Mutating a nanobody against a relaxase/mobilization nuclease domain-containing protein from Eubacteriales

Target sequence: MAVNKTINKRTNTHGAMRNCIEYVLRQDKTSELLTYVTGPYCHNEINYDLVYRTFLEEKKMWNKDTGRMYAHNIISWHKDEQITPEQAFEFGKEFAENWFSGFQTLVAVHKDKDHIHCHLVTNSVSYEDGRK

Starting nanobody, numbered sequentially along the chain: QVQLQESGGGSVQPGGSLTLSCAASGYTEEKGMAGWFRQAPGKENEGVAAISASGGLATYADSVKGRFTISRDNAKDTVYLRMNSLKPEDTAIYYCASRARNYVTGRISTYWGQGTQVTVSS

A model of the two together, with the target as the first chain:
Amino acid sequence: MAVNKTINKRTNTHGAMRNCIEYVLRQDKTSELLTYVTGPYCHNEINYDLVYRTFLEEKKMWNKDTGRMYAHNIISWHKDEQITPEQAFEFGKEFAENWFSGFQTLVAVHKDKDHIHCHLVTNSVSYEDGRK
Amino acid sequence: QVQLQESGGGSVQPGGSLTLSCAASGYTEEKGMAGWFRQAPGKENEGVAAISASGGLATYADSVKGRFTISRDNAKDTVYLRMNSLKPEDTAIYYCASRARNYVTGRISTYWGQGTQVTVSS
């Protein structure tokens, strides 16, 4: 049974956003990294600097570079649930497209010894209309 | 326009069970994920469970893991939340939500039900 947890940080800054994106994209956390970014950017290359810059540019474009900078959700499966990293990745993409529609979301799957984790890092400003 | 109607709410004692239903009508769009959310008095809206468009995969809030089960019957356009081992902390208004993709524009919209009250008390 998959569990979705929202990671709540008391301080949600540009630096925290950068560190979260870098952590989620760190290849040394898993044996294989499945990554995707929803929305119109990062189609050809996904790395933490590019994702971070596109998150920032969206905030600048809409002049909403204050308050909460991002949201971080983790969907986790225990290894005994017999789900593949590819299945977790497809579910994570579907989840982001459905529940975070209009907001750029980084989707990355990490596998550790006992669990598969699907990380979702979502921009606080919509690329569609600048809503928060 | 999609309309969602929740049913199955009510009052039960701790340890009891309820099954919520969310019947959808007016679908002219591609169905997406569905989910259940709840709002207790004085608290923010909480995601309880979500299910894939196909019904093949689901995720749950940690607070309801092992007690609640989301399912859907796409032939009947209905989403269910089976709630077992209910606790007073589960007392809330429960809302179903459905995402749908417009066939023409490609936009995904969220549709909400009116809510159904679940009360768990001695």
């Amino acid at each position: 049974m998959a569990v979705n947890k929202t990671i709540n940080k008391r301080t949600n800054t540009h630096g925290a956003m950068r560190n979260c994106i870098e952590y989620v994209l760190r290849q040394d956390k898993t044996s294989e990294l499945l990554t995707y970014v929803t929305g119109p950017y990062c189609h050809n290359e996904i790395n933490y600097d590019l994702v971070y810059r596109t998150f920032l540019e969206e905030k600048k474009m809409w002049n909403k570079d204050t308050g909460r900078m991002y949201a971080h959700n983790i969907i986790s499966w225990h290894k005994d649930e017999q789900i593949t990293p590819e299945q977790a990745f497809e579910f994570g993409k579907e989840f982001a497209e459905n529940w975070f529609s209009g907001f750029q979301t980084l989707v990355a799957v990490h596998k550790d010894k006992d669990h598969i984790h699907c990380h979702l890092v979502t921009n606080s400003v919509s690329y569609e209309d600048g809503r928060k | 326009q999609v309309q969602l109607q929740e049913s199955g709410g009510g009052s039960v004692q701790p340890g009891g069970s309820l099954t919520l239903s969310c019947a959808a009508s007016g679908y002219t769009e591609e169905k997406g994920m569905a989910g259940w959310f709840r709002q207790a008095p004085g608290k923010e809206n909480e995601g309880v469970a979500a299910i894939s468009a196909s019904g093949g995969l689901a995720t749950y809030a940690d607070s309801v893991k092992g007690r609640f089960t989301i399912s859907r019957d796409n032939a009947k356009d209905t989403v269910y939340l089976r709630m077992n081992s209910l606790k007073p902390e589960d007392t809330a208004i429960y809302y179903c939500a459905s995402r749908a993709r417009n066939y023409v524009t490609g936009r995904i919209s969220t549709y909400w039900g009116q809510g159904t009250q679940v009360t768990v008390s001695s």

Every structure and binding outcome here comes from computation rather than experiment.

1. Problem: Binder Ala58 grazes target Ala2 and Phe91, while binder Ile108 grazes target Glu97 and Ser101. Assess whether A58M+I108L is likely to gain or lose affinity. Solution: It is likely to lose affinity. No reliable binding arrangement emerges, and neither mutation can be blamed alone.

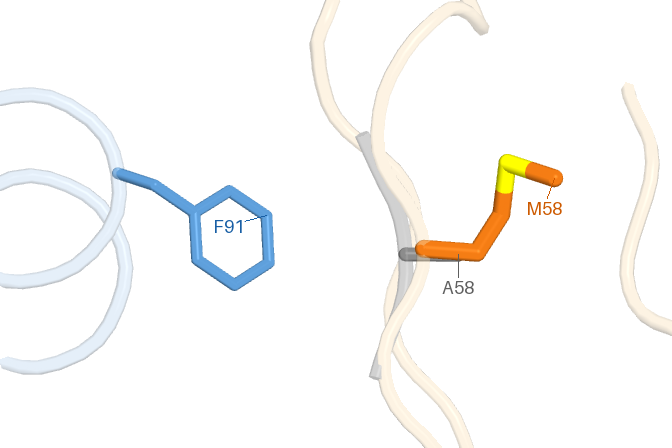
A58M beside target Phe91, with the old side chain gray, the new one orange and target residues blue. The close-ups each come from a single predicted structure, whose polar contacts are dashed; the description keeps to bonds found in a majority of the models.

2. Problem: A58T puts a branched, hydroxyl-bearing side chain where alanine brushes target Ala2 and Phe91. Does this variant lose affinity? Solution: Yes, predicted affinity drops sharply. The complex is uncertain, but a polar group may be unwelcome beside the aromatic ring.

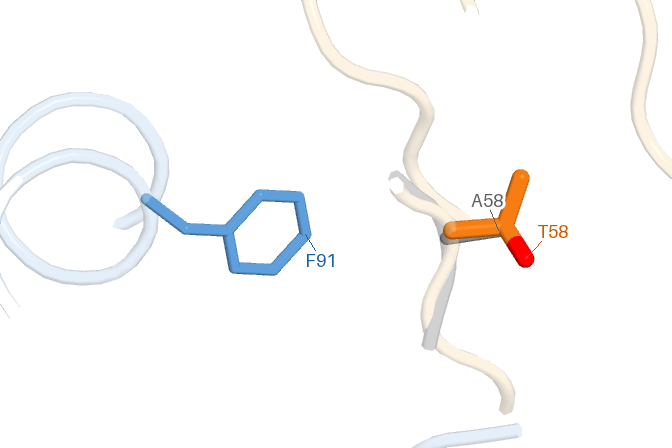
A58T beside target Phe91.

3. Problem: Binder Leu57 rests against target Ile83 and Phe91, and binder Arg107 forms a salt bridge with target Glu128. True or false: compared with the running best, L57F+R107N changes binding very little. Solution: False; predicted binding deteriorates greatly. The nanobody has no dependable placement. Crowding by the ring, loss of the charge pair, or both could be responsible.

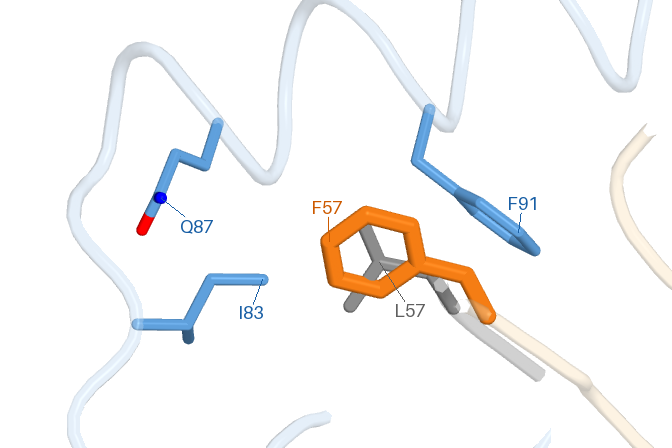
L57F with target Ile83, Gln87 and Phe91.

4. Problem: Binder Ala58 lies just within reach of target Ala2 and Phe91. Could you say whether the binder attaches better after A58S? Solution: No, it is predicted to attach far less well. No convincing complex forms. Serine adds little bulk, so the hydroxyl it shares with threonine is a likelier culprit than size.

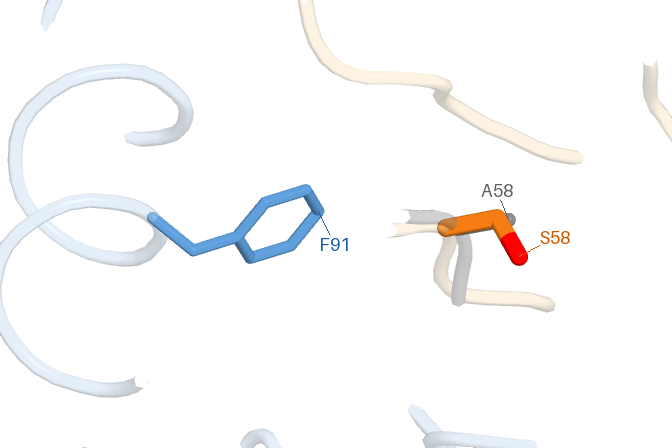
A58S beside target Phe91.

5. Problem: Binder Gly35 makes only faint contact with target Trp99. If we make G35W, do we lose affinity? Solution: Yes, computed affinity falls steeply. The binding geometry is unresolved; there is probably too little room for an indole where glycine has no side chain.

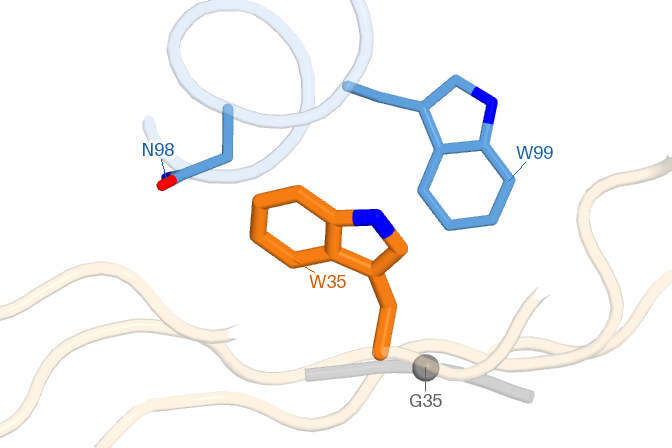
G35W with target Asn98 and Trp99.

6. Problem: Binder Thr110, in CDR3, has no lasting target contact. Assess whether T110N is likely to gain or lose affinity. Solution: It is likely to gain affinity, and becomes the running best. The asparagine hydrogen-bonds to the backbone of target Glu97 and Asn98, and binder Arg99 now meets that glutamate. The amide's longer reach seems to outweigh contacts lost elsewhere, including that of binder Met33 with target Trp99.

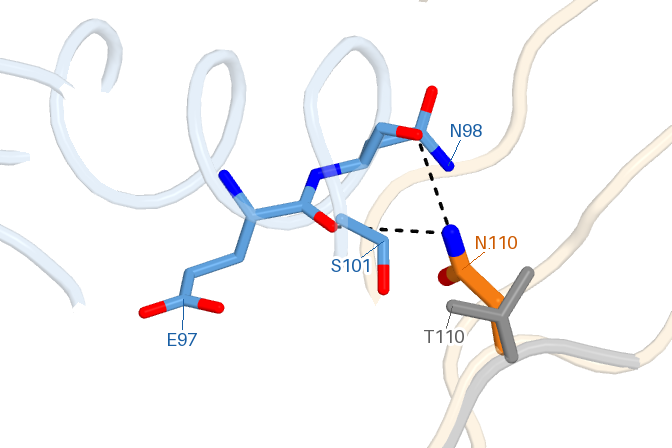
T110N with target Glu97, Asn98 and Ser101, the old binder overlaid on the new pose.

7. Problem: Binder Thr59, in CDR2, hydrogen-bonds to the backbone of target Ala2 and Asn4 and nestles against target Ile75, Phe91 and Phe95. Does the T59M variant lose affinity? Solution: Yes, a large loss is predicted. No trustworthy arrangement appears. Methionine is longer and lacks a hydroxyl, so it probably cannot combine close packing with those bonds.

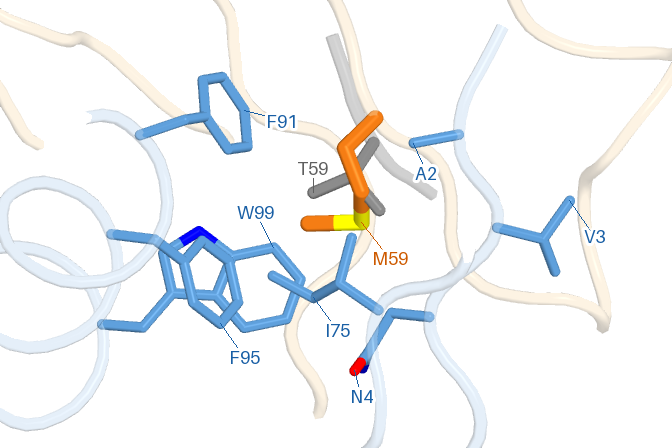
T59M among target Ala2, Asn4, Ile75, Phe91 and Phe95.

8. Problem: Binder Ala34 skims target Asn98, while binder Thr59 links the target's N-terminal strand and helical phenylalanines. True or false: A34D+T59R changes binding very little. Solution: False; modelled binding deteriorates severely. The new contacts cannot be assigned. Either charge could be costly to bury, though their effects are not separated.

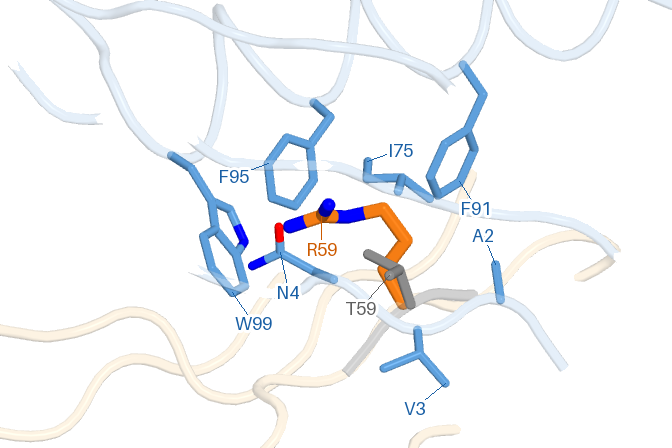
T59R overlaid on the earlier design's pose, with target Ala2, Asn4, Phe91 and Phe95.

9. Problem: T59W puts a large aromatic group in place of the threonine bonded to target Ala2 and Asn4. Does the binder attach better than before? Solution: No, it is expected to attach much less well. Its placement is again unreliable, suggesting that hydrophobic bulk cannot replace threonine's compact shape and hydroxyl.

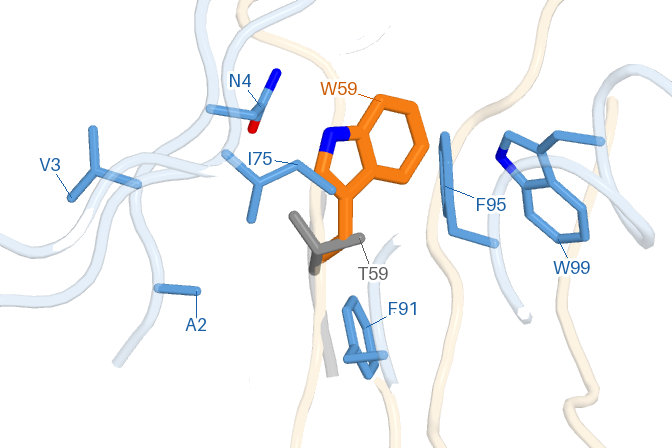
T59W among target Ala2, Asn4, Phe91 and Phe95.

10. Problem: Binder Leu57 contacts target Ile83 and Phe91, whereas binder Tyr103 has no consistent target partner. If we make L57F+Y103R, do we lose affinity? Solution: Yes, predicted affinity falls heavily, and no clear complex emerges. Both variants containing L57F fare badly, hinting that leucine fits this patch better, but neither isolates that mutation.

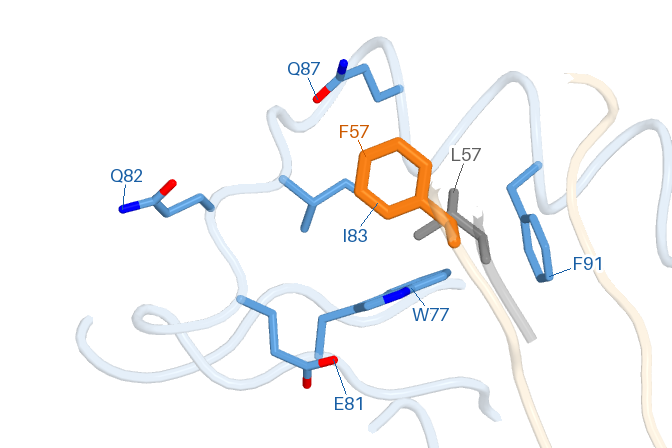
L57F with target Trp77, Ile83, Gln87 and Phe91.

11. Problem: Binder Ala97, in CDR3, lightly touches target Asn98. Assess whether A97K is likely to gain or lose affinity. Solution: It is likely to gain affinity, and A97K joins T110N in the running best. The lysine lies against target Asn98 and hydrogen-bonds with it and with target Ser101, although binder Arg99 and Asn110 give up contacts with target Asn98. Lysine's length presumably brings its amino group to acceptors that alanine cannot reach.

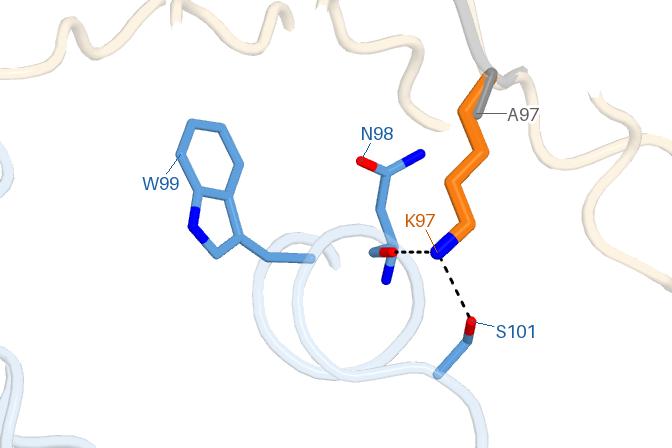
A97K with target Asn98, Trp99 and Ser101.

12. Problem: Binder Ala50, in CDR2, sits against target Phe95 and Trp99. Does the A50W variant lose affinity? Solution: Yes, computed affinity is far lower. No credible fit is found. A methyl group probably already fills the space beneath these rings.

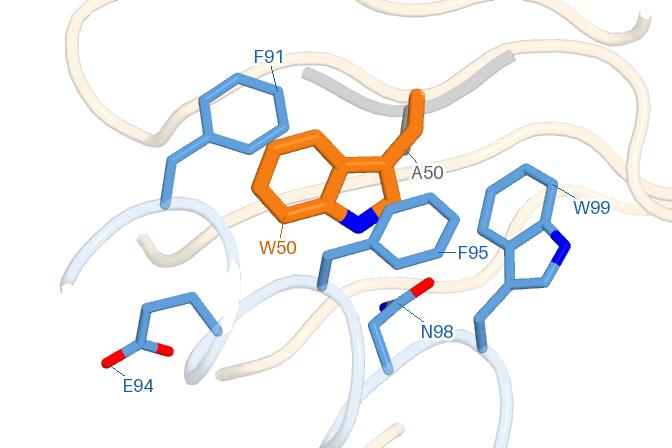
A50W with target Phe91, Phe95 and Trp99.

13. Problem: Binder Asn110 now hydrogen-bonds to the backbone of target Glu97. True or false: with binder Lys97 present, the reversal N110T changes binding very little. Solution: False; predicted binding deteriorates. Threonine makes no stable target contact, and the lysine's backbone bond to target Asn98 disappears. The amide apparently still contributes, and it stays.

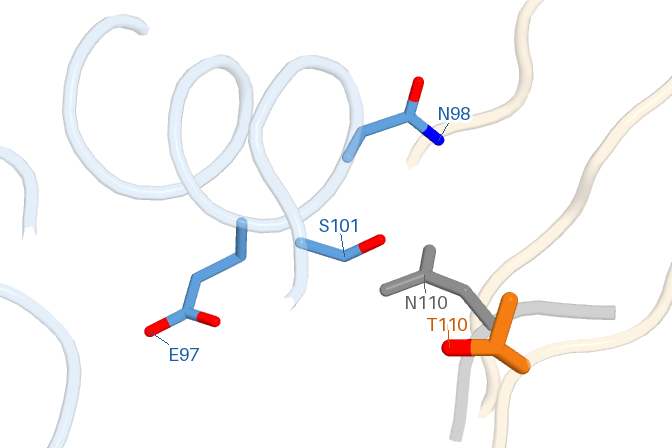
N110T with target Glu97, Asn98 and Ser101.

14. Problem: In the running best, binder Gly35 just reaches target Asn98. Could you say whether the binder attaches better after G35S? Solution: Yes, it is predicted to attach better, and G35S is carried forward. Serine hydrogen-bonds to target Asn98 and leans on target Trp99, though binder Lys97 loses a backbone bond. It seems small enough to fill a gap that excludes tryptophan.

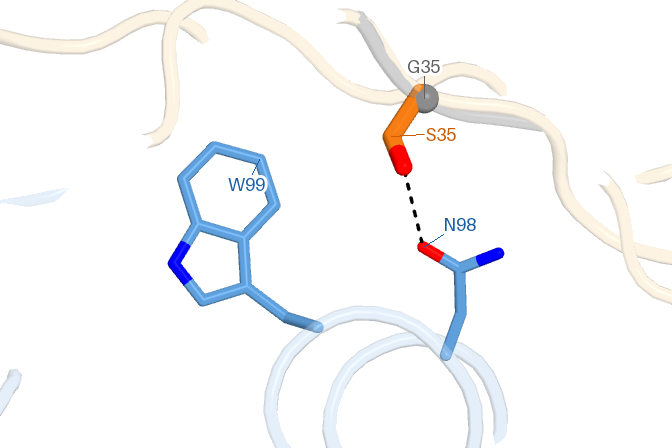
G35S with target Asn98 and Trp99.

15. Problem: Binder Ala58 has glancing contact with target Met1, Ala2 and Phe91. If we make A58M alone, do we lose affinity? Solution: No, predicted affinity is about the same, and the running best keeps alanine. A backbone bond forms with target Ala2, perhaps offset by one lost between binder Ala53 and target Glu94. Nonpolar side chains may be tolerated better than hydroxyls here, although those were tried in an earlier design.

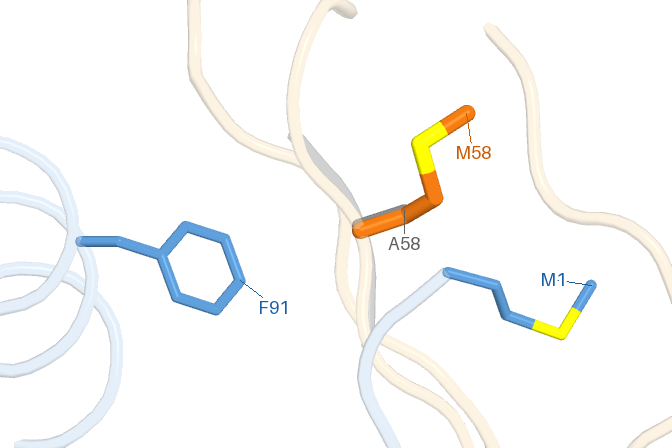
A58M with target Met1 and Phe91.

16. Problem: Binder Ser35 engages target Asn98 and Trp99, while binder Asn110 bonds to target Glu97 and Asn98 and touches target Ser101. Assess whether S35Y+N110S is likely to gain or lose affinity. Solution: It is likely to lose a great deal. The complex is poorly defined. Tyrosine may overfill the gap, and serine may fall short of the amide's partners; either could explain the loss.

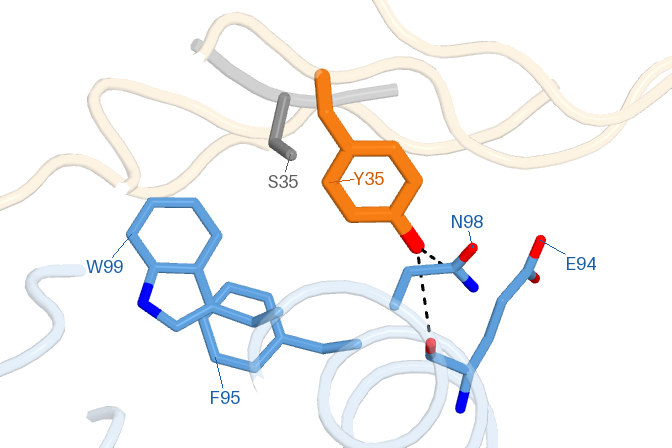
S35Y with target Glu94, Phe95, Asn98 and Trp99.

17. Problem: Binder Ala34 grazes target Asn98, and binder Arg99 lies against target Glu97. Does the A34S+R99L variant lose affinity? Solution: No, it gains predicted affinity, and both mutations enter the running best. Serine still only grazes target Asn98, while leucine covers target Glu97 and Asn98. Binder Ile108 gains contact with target Glu97, and the backbone bond of binder Met33 shifts from target Asn98 to Glu94. Closer packing along the helix may help, but neither mutation earns separate credit.

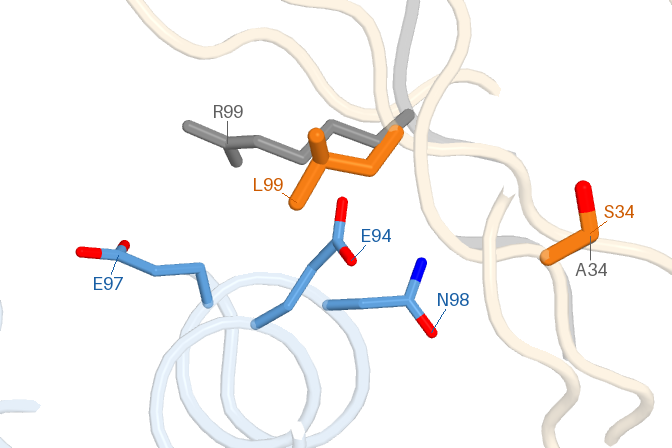
A34S+R99L with target Glu94, Glu97 and Asn98.

18. Problem: Binder Ala58 now shares a backbone bond with target Ala2, and binder Asn110 bonds to target Glu97 and Asn98. True or false: A58L+N110D changes binding very little. Solution: False; modelled binding weakens, and neither mutation is kept. Leucine retains the backbone bond and touches target Met1, but aspartate bonds only to target Ser101. Swapping a hydrogen-bond donor for a negative charge near target Glu97 may outweigh bonds gained elsewhere, though leucine could share the blame.

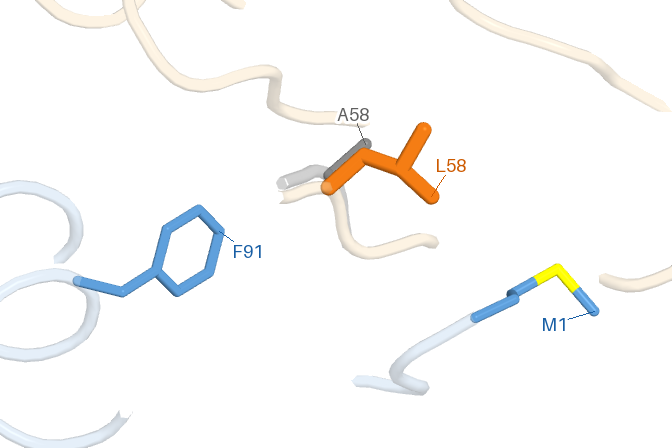
A58L with target Met1 and Phe91.

The best design overall carries A34S+G35S+A97K+R99L+T110N and is predicted to bind far better than the start: QVQLQESGGGSVQPGGSLTLSCAASGYTEEKGMSSWFRQAPGKENEGVAAISASGGLATYADSVKGRFTISRDNAKDTVYLRMNSLKPEDTAIYYCKSLARNYVTGRISNYWGQGTQVTVSS

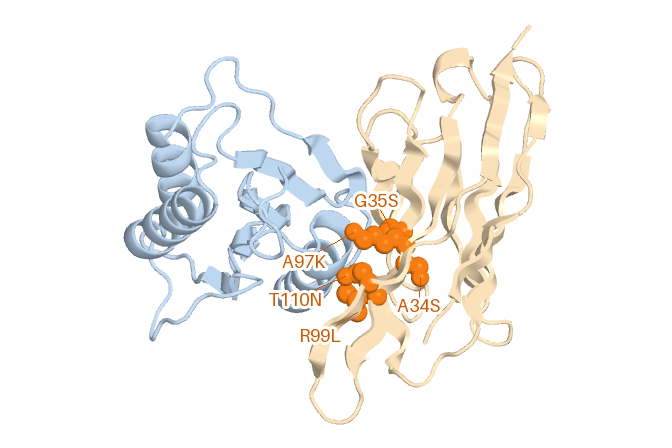
The final complex, with the target pale blue, the binder pale orange and side chains that differ from the start as orange spheres.

Against the hydrophobic face formed by target Ile83, Phe91, Phe95 and Trp99, the predictions favor keeping binder Met33, Phe37, Leu57 and a small Ala50. Binder positions 58 to 60 pair with the target's N-terminal strand, with Thr59 supplying both compact packing and hydrogen bonds.

Around target Glu97, Asn98 and Ser101, they favor hydrogen-bond donors of suitable length on the binder: a short Ser35, a long Lys97 and the amide of Asn110. Binder Leu99, introduced together with Ser34, offers nonpolar packing alongside them.

The predictions disfavor bulky rings at binder positions 35 and 50, larger replacements for binder Thr59, and hydroxyls at position 58. Phenylalanine at 57 and aspartate or serine at 110 also look unfavorable, though that evidence comes only from paired mutations.